# A minibinder for a Streptomyces kinase, swap by swap

Our target is a kinase from Streptomyces, or possibly one domain of it.

Target sequence: MEPDREEVRGLTDMPELAVLVGLQAAGKSTFAGQRFSGRWVRVSKDRYPRSARHKQARQMREVGRALAEGRPVVVDNTNPSPQEWAPLVAAGHTYGARVAAYWFPPDPAGSLRRNAARAGRDRVPETGVRATLSRLRRPTPADGFDAVYEVTFDGRGGFAVREALTAGPDAGPPAGPPAGPSAGPDAGAGG

Starting minibinder: MIDFKDYELSLVAVALDKKGKELLIFELLSKKELRLFFYLYKNGEIGPAGQFTKEQAKEFKKILAESKEELKKAAFKLYEKEKRIFLDED

The two are predicted to dock like this:
Amino acid sequence: MEPDREEVRGLTDMPELAVLVGLQAAGKSTFAGQRFSGRWVRVSKDRYPRSARHKQARQMREVGRALAEGRPVVVDNTNPSPQEWAPLVAAGHTYGARVAAYWFPPDPAGSLRRNAARAGRDRVPETGVRATLSRLRRPTPADGFDAVYEVTFDGRGGFAVREALTAGPDAGPPAGPPAGPSAGPDAGAGG
Amino acid sequence: MIDFKDYELSLVAVALDKKGKELLIFELLSKKELRLFFYLYKNGEIGPAGQFTKEQAKEFKKILAESKEELKKAAFKLYEKEKRIFLDED
Repeated sequence: MEPDREEVRGLTDMPELAVLVGLQAAGKSTFAGQRFSGRWVRVSKDRYPRSARHKQARQMREVGRALAEGRPVVVDNTNPSPQEWAPLVAAGHTYGARVAAYWFPPDPAGSLRRNAARAGRDRVPETGVRATLSRLRRPTPADGFDAVYEVTFDGRGGFAVREALTAGPDAGPPAGPPAGPSAGPDAGAGG
Repeated sequence: MIDFKDYELSLVAVALDKKGKELLIFELLSKKELRLFFYLYKNGEIGPAGQFTKEQAKEFKKILAESKEELKKAAFKLYEKEKRIFLDED
């Protein structure tokens, strides 16, 4: 598949942080296995206890350690809104990472069908899918992402990936924030 | 998480800069859902983390002008309370 070609070409010295955004059973974990294999560190809250404080802190610890080691990271959660992705964007930029969102456009009927067909512990209650849908927002560059990609099924067991327009179908132009701390702290910390 | 004036203050991460020095990343979330992040070094150096909009930059400048030392004190207190979770210390 062409999508894995130059996108992950030799990282120079800039770590990458990929944030997957979408409903349960949208194909996020399968996509991650196809595109972010090898040295990519996969971080997922699905393996954590239900405590929200512990899940968030553990996620941030895992992400930070991998980025500090120079390893690229993919965060494979639903990540439906700024509540979930904003800390990741801020931390990624603090480590000097390029932060990209991978948006899985919602197909609630498809997600519910695929979720119902899942085996064992991977199946989520339908109420969980609908709750995620109610919070789900399309990520944009205005949210601080250096790139936003749209990911759809290609009909042959894989995925089509394209860079989303900055404005999206329903969004206005992004307003970029000021320069990040990756420049600030290393300037002051030179000492 | 703790309250700081009209904000929720949360420790987001314990990070390393390019020179390997430890810095802390915090979130301030207002009741109007204005969300901004800042870094704090142990020596007290503080600044924006991530990319700020004009609104975020203006708000953060106001907070620093009015409450810089109070914010740092609250942030260090929160770090001491929560650092074990972020550093894998039991």

Everything we say here about structures and binding comes from computed predictions, and none of it is measured.

## The binder's C-terminal end

Let's begin with the starting design as our baseline and make the swap D88→L. This aspartate sits in the loop at the end of the binder, where it only grazes the target's R61.

The mutant is predicted to bind better, so L88 goes into the baseline. The binder shifts on the target, yet the leucine is no more engaged with R61 than the aspartate was. The contacts at this position don't explain the gain.

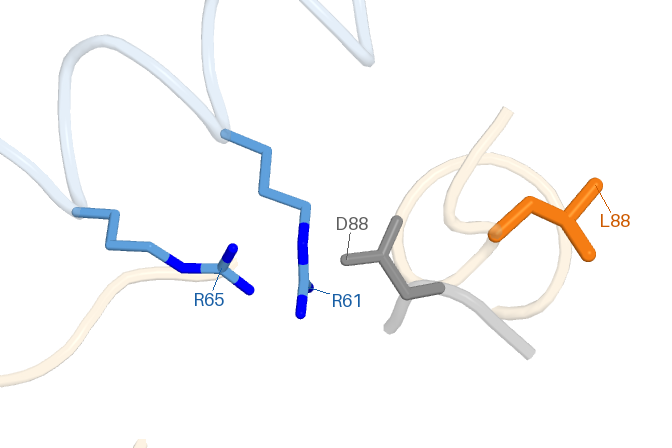
The D88→L swap beside target residues R61 and R65, with the old side chain in gray, the new one in orange and the target's residues in blue. Throughout, dashed lines are the polar contacts of just the one model drawn; the discussion ignores those that don't recur across predictions.

Now step back along the chain into the binder's second helix for I85→Y. The isoleucine rests against the target's H54.

This mutant underperforms in silico, and we keep I85. Tyrosine still lies against H54, and elsewhere the binder's A13 picks up a contact with the target's M60, so nothing obvious is lost. Perhaps a compact aliphatic side chain fits here more comfortably than a long ring with a polar tip.

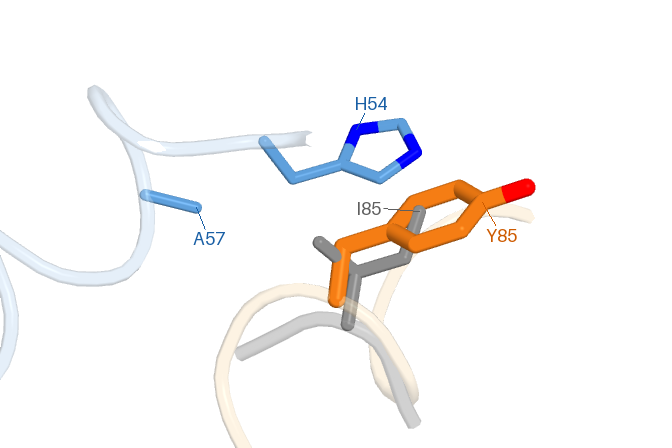
The I85→Y swap, shown with the target's H54 and A57.

## The sheet and its loops

Next comes Q51→L, in a binder loop where glutamine leans on the target's H93. We are trading a polar amide for a hydrocarbon of similar size.

The swap is expected to hurt, so Q51 stays. Leucine keeps the contact with H93 while the binder moves somewhat, and that gives us no clear cause for the loss.

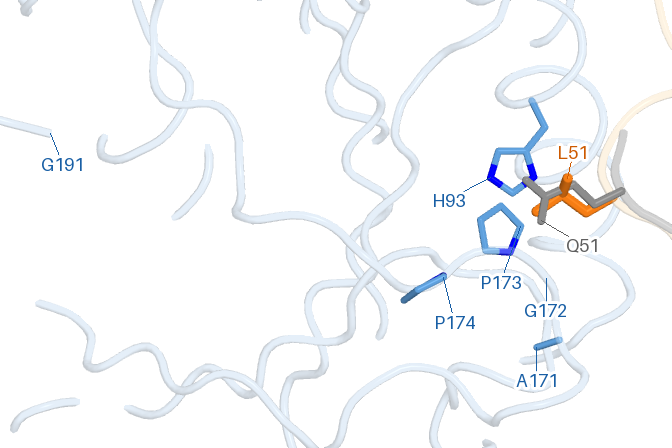
The Q51→L swap, with target residues H93, A171, G172, P173, P174 and G191.

What about L16→K, on the binder's second strand? Here it is the leucine's backbone that meets the target, through a hydrogen bond to Y95.

Lysine is predicted to diminish binding, and the baseline holds. The hydrogen bond survives, as a backbone bond often can when the side chain changes, and in the shifted pose the binder's L88 settles against the target's R61. One plausible cost is bringing a positive charge toward a target surface that already carries R61 and R65.

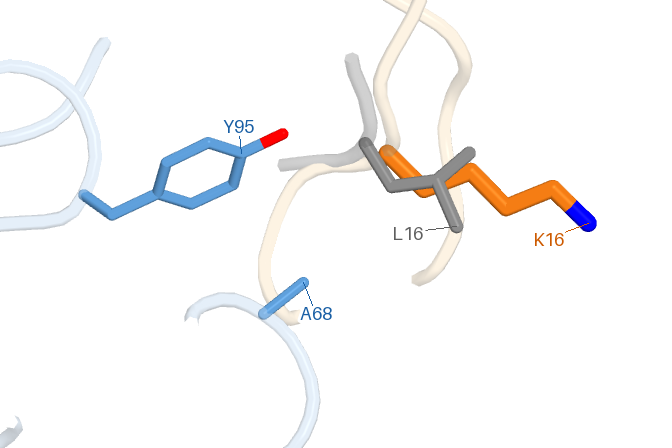
The L16→K swap next to the target's A68 and Y95.

On the fourth strand we have Y39→E. The tyrosine makes only glancing contact with A187, in the target's tail of glycines, alanines and prolines.

This is predicted to be severely damaging, and we retain Y39. The mutant cannot be placed on the target with any confidence, so we have no new contacts to read. Such a faint touch on A187 seems unlikely to matter this much. More probably the tyrosine supports the binder's own sheet, since aromatic residues generally suit strands better than glutamate does.

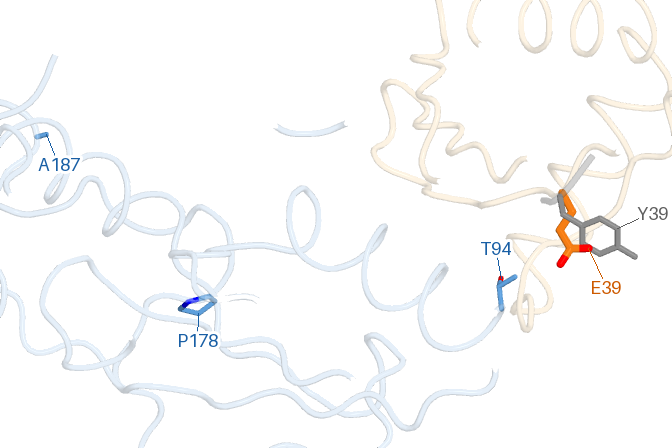
The Y39→E swap, drawn with target residues T94, P178 and A187.

Now take two loop swaps together, K18→W/A49→L. In the baseline, K18 just brushes the target's Y95, and A49 lightly touches its A90 and T94. Both replacements add hydrophobic bulk.

The double mutant is predicted to bind far worse, and neither swap is kept. The binder adopts a different pose altogether, with W18 against the target's R138, G168, A171 and G172, and L49 against its P108 and A175. Much of that surface belongs to the probably flexible tail, which may be a poor substitute for a helical face. We can't tell which swap is responsible, but notice that new contacts need not mean a better design.

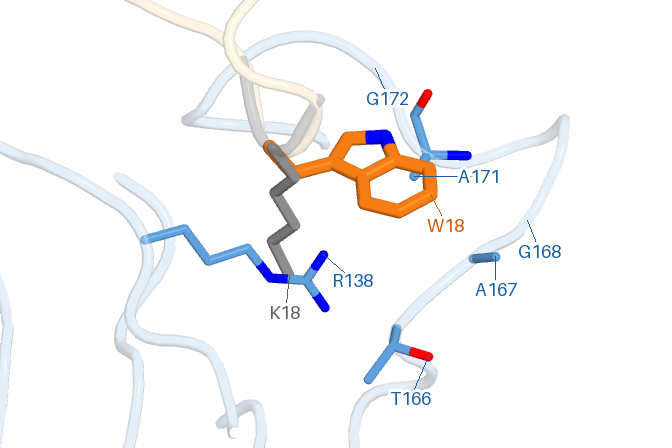
The K18→W swap, with the old binder laid onto the new pose and target residues R138, T166, A167, G168, A171 and G172 drawn.

## Around the target's A57 and R61

We return to the binder's terminal loop for E89→L. This glutamate is just within reach of the target's R61 and R65.

Here the prediction is for weaker binding, so E89 remains. Leucine lies against the target's A57 and R58, and the pose shifts, with the binder's L23 taking over from its A15 against the target's Y95. A negative charge near those arginines may be useful even without close contact, and leucine gives that up.

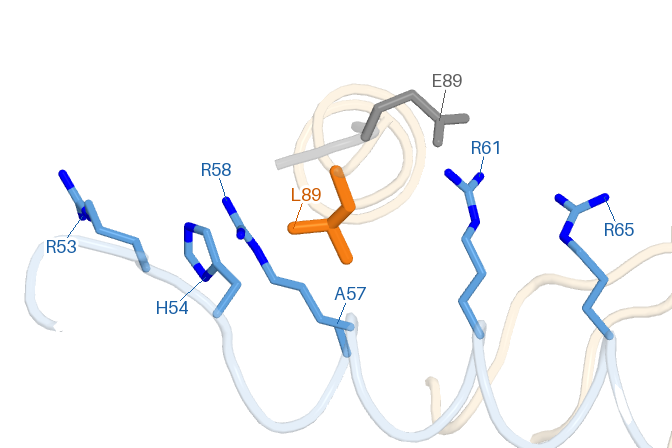
The E89→L swap among the target's R53, H54, A57, R58, R61 and R65.

Close by, in the second helix, consider F86→H. The phenylalanine sits against the target's A57, and its backbone forms a hydrogen bond with the target's R61.

Histidine outperforms phenylalanine in silico, and H86 joins L88 in the baseline. The binder adjusts its position, but both interactions persist. A smaller, more polar ring may be more at home beside this charged stretch of the target while still covering A57, although the contacts alone don't show that.

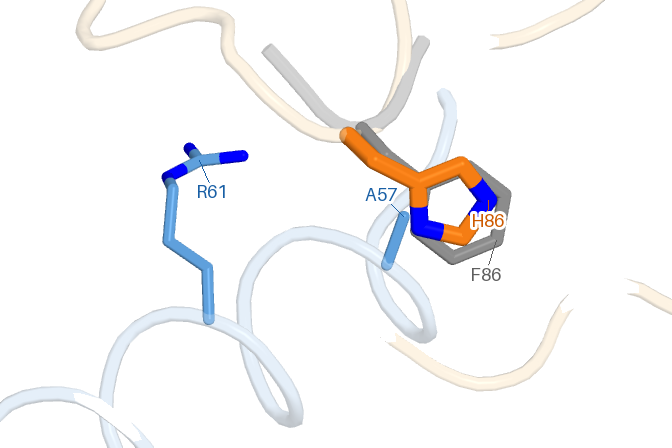
The F86→H swap, with the target's A57 and R61.

With H86 in place, we revisit position 88 through L88→E. The leucine has only a marginal contact with the target's R61, and this swap puts a negative charge back.

Predicted binding is essentially unchanged, so the swap is tolerated but the baseline keeps L88. Glutamate, too, merely skims R61. That should make us wary of crediting the earlier gain to the removal of charge. Something particular to the shorter aspartate may be involved, though the two comparisons use different baselines.

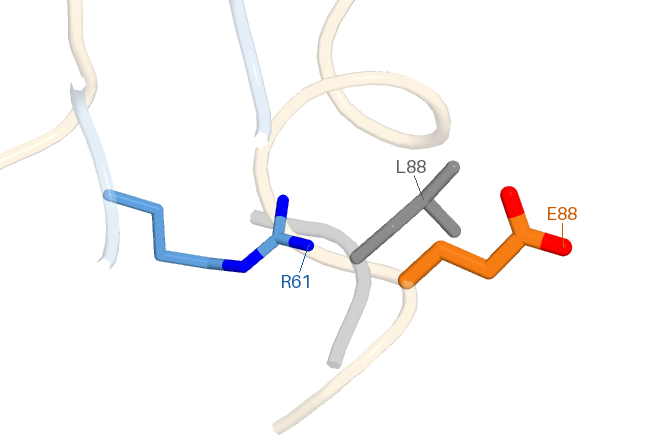
The L88→E swap beside the target's R61.

## The fourth strand and the target's A86, P87 and A90

Let's move to F37→M, on the binder's fourth strand. The phenylalanine ring lies across A86, P87 and A90 of a target helix. Methionine is also hydrophobic and fairly large, but it is flexible.

The mutant underperforms by a wide margin in silico, and F37 stays. No reliable binding pose emerges. We might infer that hydrophobicity alone is not enough for this patch.

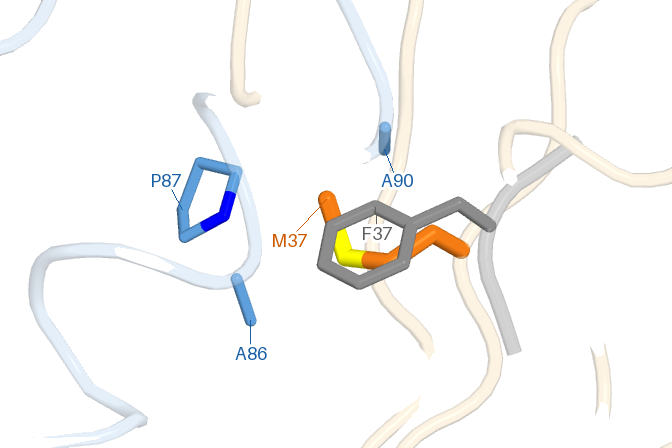
The F37→M swap, with target residues A86, P87 and A90.

Suppose we make it F37→L. The same ring over the target's A86, P87 and A90 now gives way to a branched side chain with less freedom than methionine.

Leucine is predicted to diminish binding sharply, leaving the baseline as it is. Again the binder's placement is too uncertain to interpret. Branching apparently cannot stand in for the breadth of a flat ring.

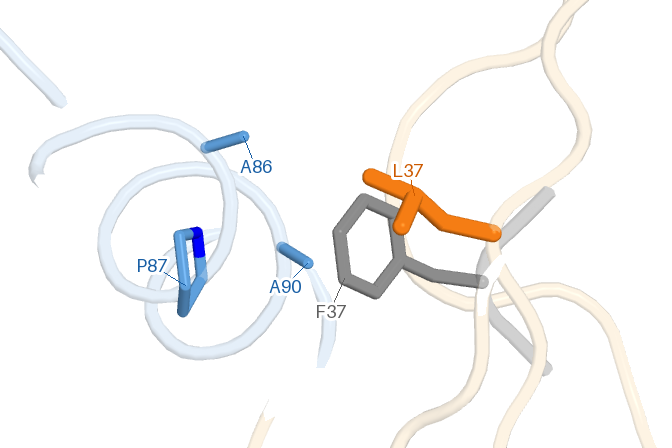
The F37→L swap, with the target's A86, P87 and A90.

Then there is F37→S, which replaces the ring on that same alanine and proline patch with something small and polar.

Serine is expected to hurt a great deal, and we keep the phenylalanine. This mutant also lacks a trustworthy pose. Taken together, the three swaps suggest that the target's small side chains leave a shallow nonpolar surface that a broad ring covers well. The ring may also help hold the binder's own fold together.

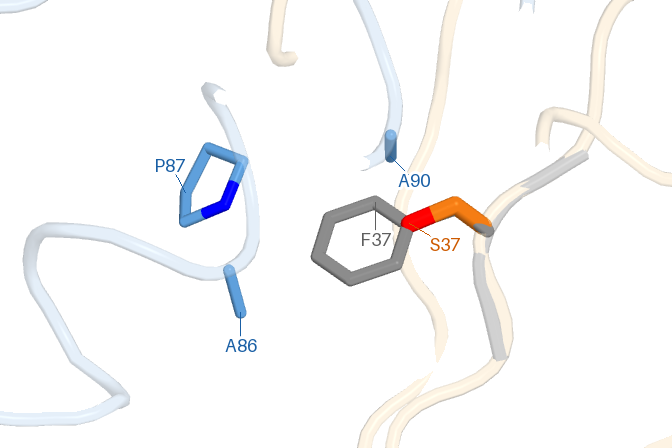
The F37→S mutant laid onto the earlier design's pose, with target residues A86, P87 and A90.

## Around the target's H93 and Y95

Our next mutant is L16→P/T53→N. Recall that L16, on the second strand, has a backbone hydrogen bond to the target's Y95. T53 sits in a binder loop and has no consistent contact with the target.

This pair is predicted to boost binding greatly, and both swaps enter the baseline. P16 keeps the bond to Y95 and also presses against the target's R65, while N53 stays unengaged. As the pose shifts, the binder's V12 comes to rest on the target's P87 and its A13 on the target's M60. The target's R61 now forms a hydrogen bond with the backbone of the binder's V14 and loses the one to H86.

Why might that help? Proline restricts the backbone, and it may hold this strand in a shape that fits along the target helix, without the charge that lysine brought. But neither swap is tested alone, so we can't assign the credit.

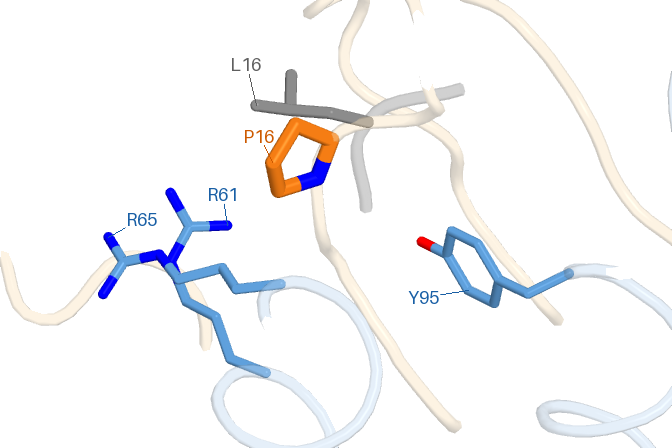
The L16→P swap, with the target's R61, R65 and Y95.

From there we try D17→M/E45→N. D17, next to the new proline, lightly contacts the target's A68 and Y95. E45, on the binder's fifth strand, makes no lasting contact. Each swap removes a negative charge.

The mutant falls far below the baseline in silico, and both swaps are dropped. M17 reaches the target's Y95 and P181, and the binder shifts. Its A15 moves onto the target's Y95 and its P16 onto G64, but A15 leaves the target's R61 and G64, and the binder's A13 leaves M60. The strand may be drawn out of a better seating, or the lost charges may weaken attraction to this arginine-rich site. The two swaps' effects can't be separated.

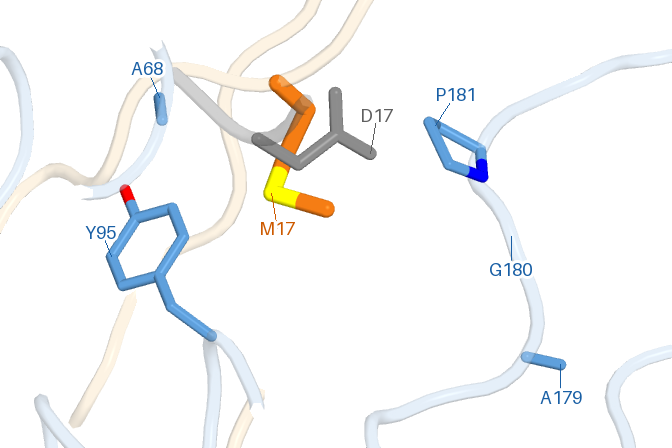
The D17→M swap, with target residues A68, Y95, A179, G180 and P181.

Now Q51→L comes around again, this time on a baseline that also carries P16, N53 and H86. The glutamine still leans on the target's H93.

The swap is predicted to be tolerated, with no real gain, so we stay with Q51. As before, leucine keeps the H93 contact and the pose shifts. The contacts don't tell us why the earlier penalty is gone, but we do see that a swap's effect can depend on the rest of the design.

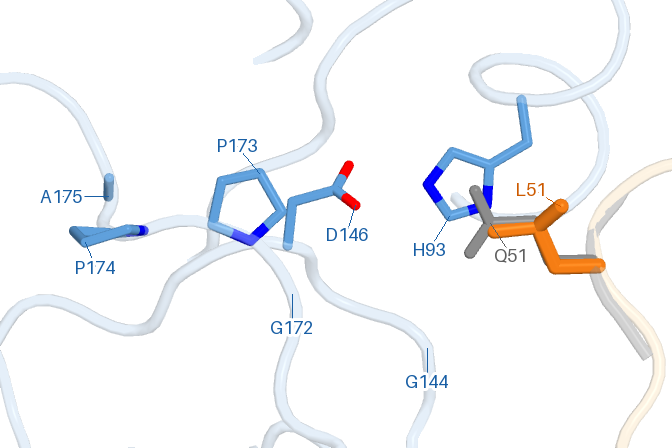
The Q51→L swap, with target residues H93, G144, D146, G172, P173, P174 and A175.

## The interface as a whole

The best design of the series carries L16→P/T53→N/F86→H/D88→L. It is predicted to bind far better than the start, and its interface is modelled with confidence.

Final minibinder: MIDFKDYELSLVAVAPDKKGKELLIFELLSKKELRLFFYLYKNGEIGPAGQFNKEQAKEFKKILAESKEELKKAAFKLYEKEKRIHLLED

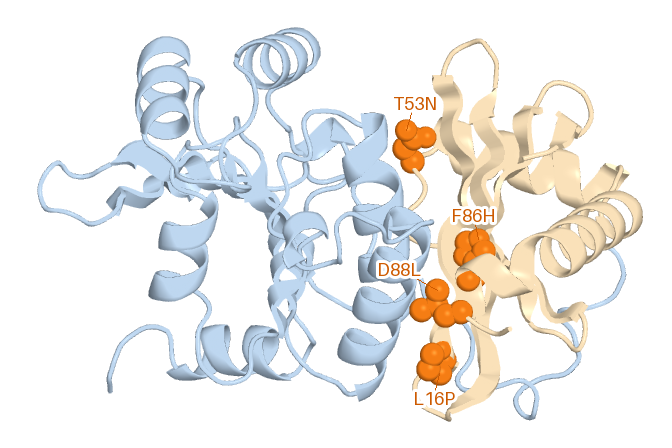
The whole final complex, with the target in pale blue, the binder in pale orange and the side chains that differ from the start as orange spheres.

So what does this target want? The predictions favor a sheet laid across two of its helices. Against the target's A86, P87 and A90, they favor phenylalanine at binder position 37, where methionine, leucine and serine all fare much worse. Around it, the binder's V12 covers P87, I25 covers A91 and T94, and L23 meets Y95, although these nonpolar side chains are never varied.

Along the target's other helix, from M60 to A68, the favored design presents compact nonpolar residues from A13 to P16, with proline preferred in the company of N53. That strand's backbone forms hydrogen bonds with the target's R61 and Y95, and the binder's E22 adds a salt bridge to R61. Near the binder's end, the predictions favor isoleucine at 85 against the target's H54, histidine at 86 against its A57, and glutamate at 89. Leucine and glutamate serve about equally at 88.

They argue against lysine at 16, glutamate in place of Y39, and the pairs K18→W/A49→L and D17→M/E45→N, and they show no benefit from leucine at 51. Above all, they favor keeping the aromatic residues of the fourth strand and a second strand that sits closely along the target.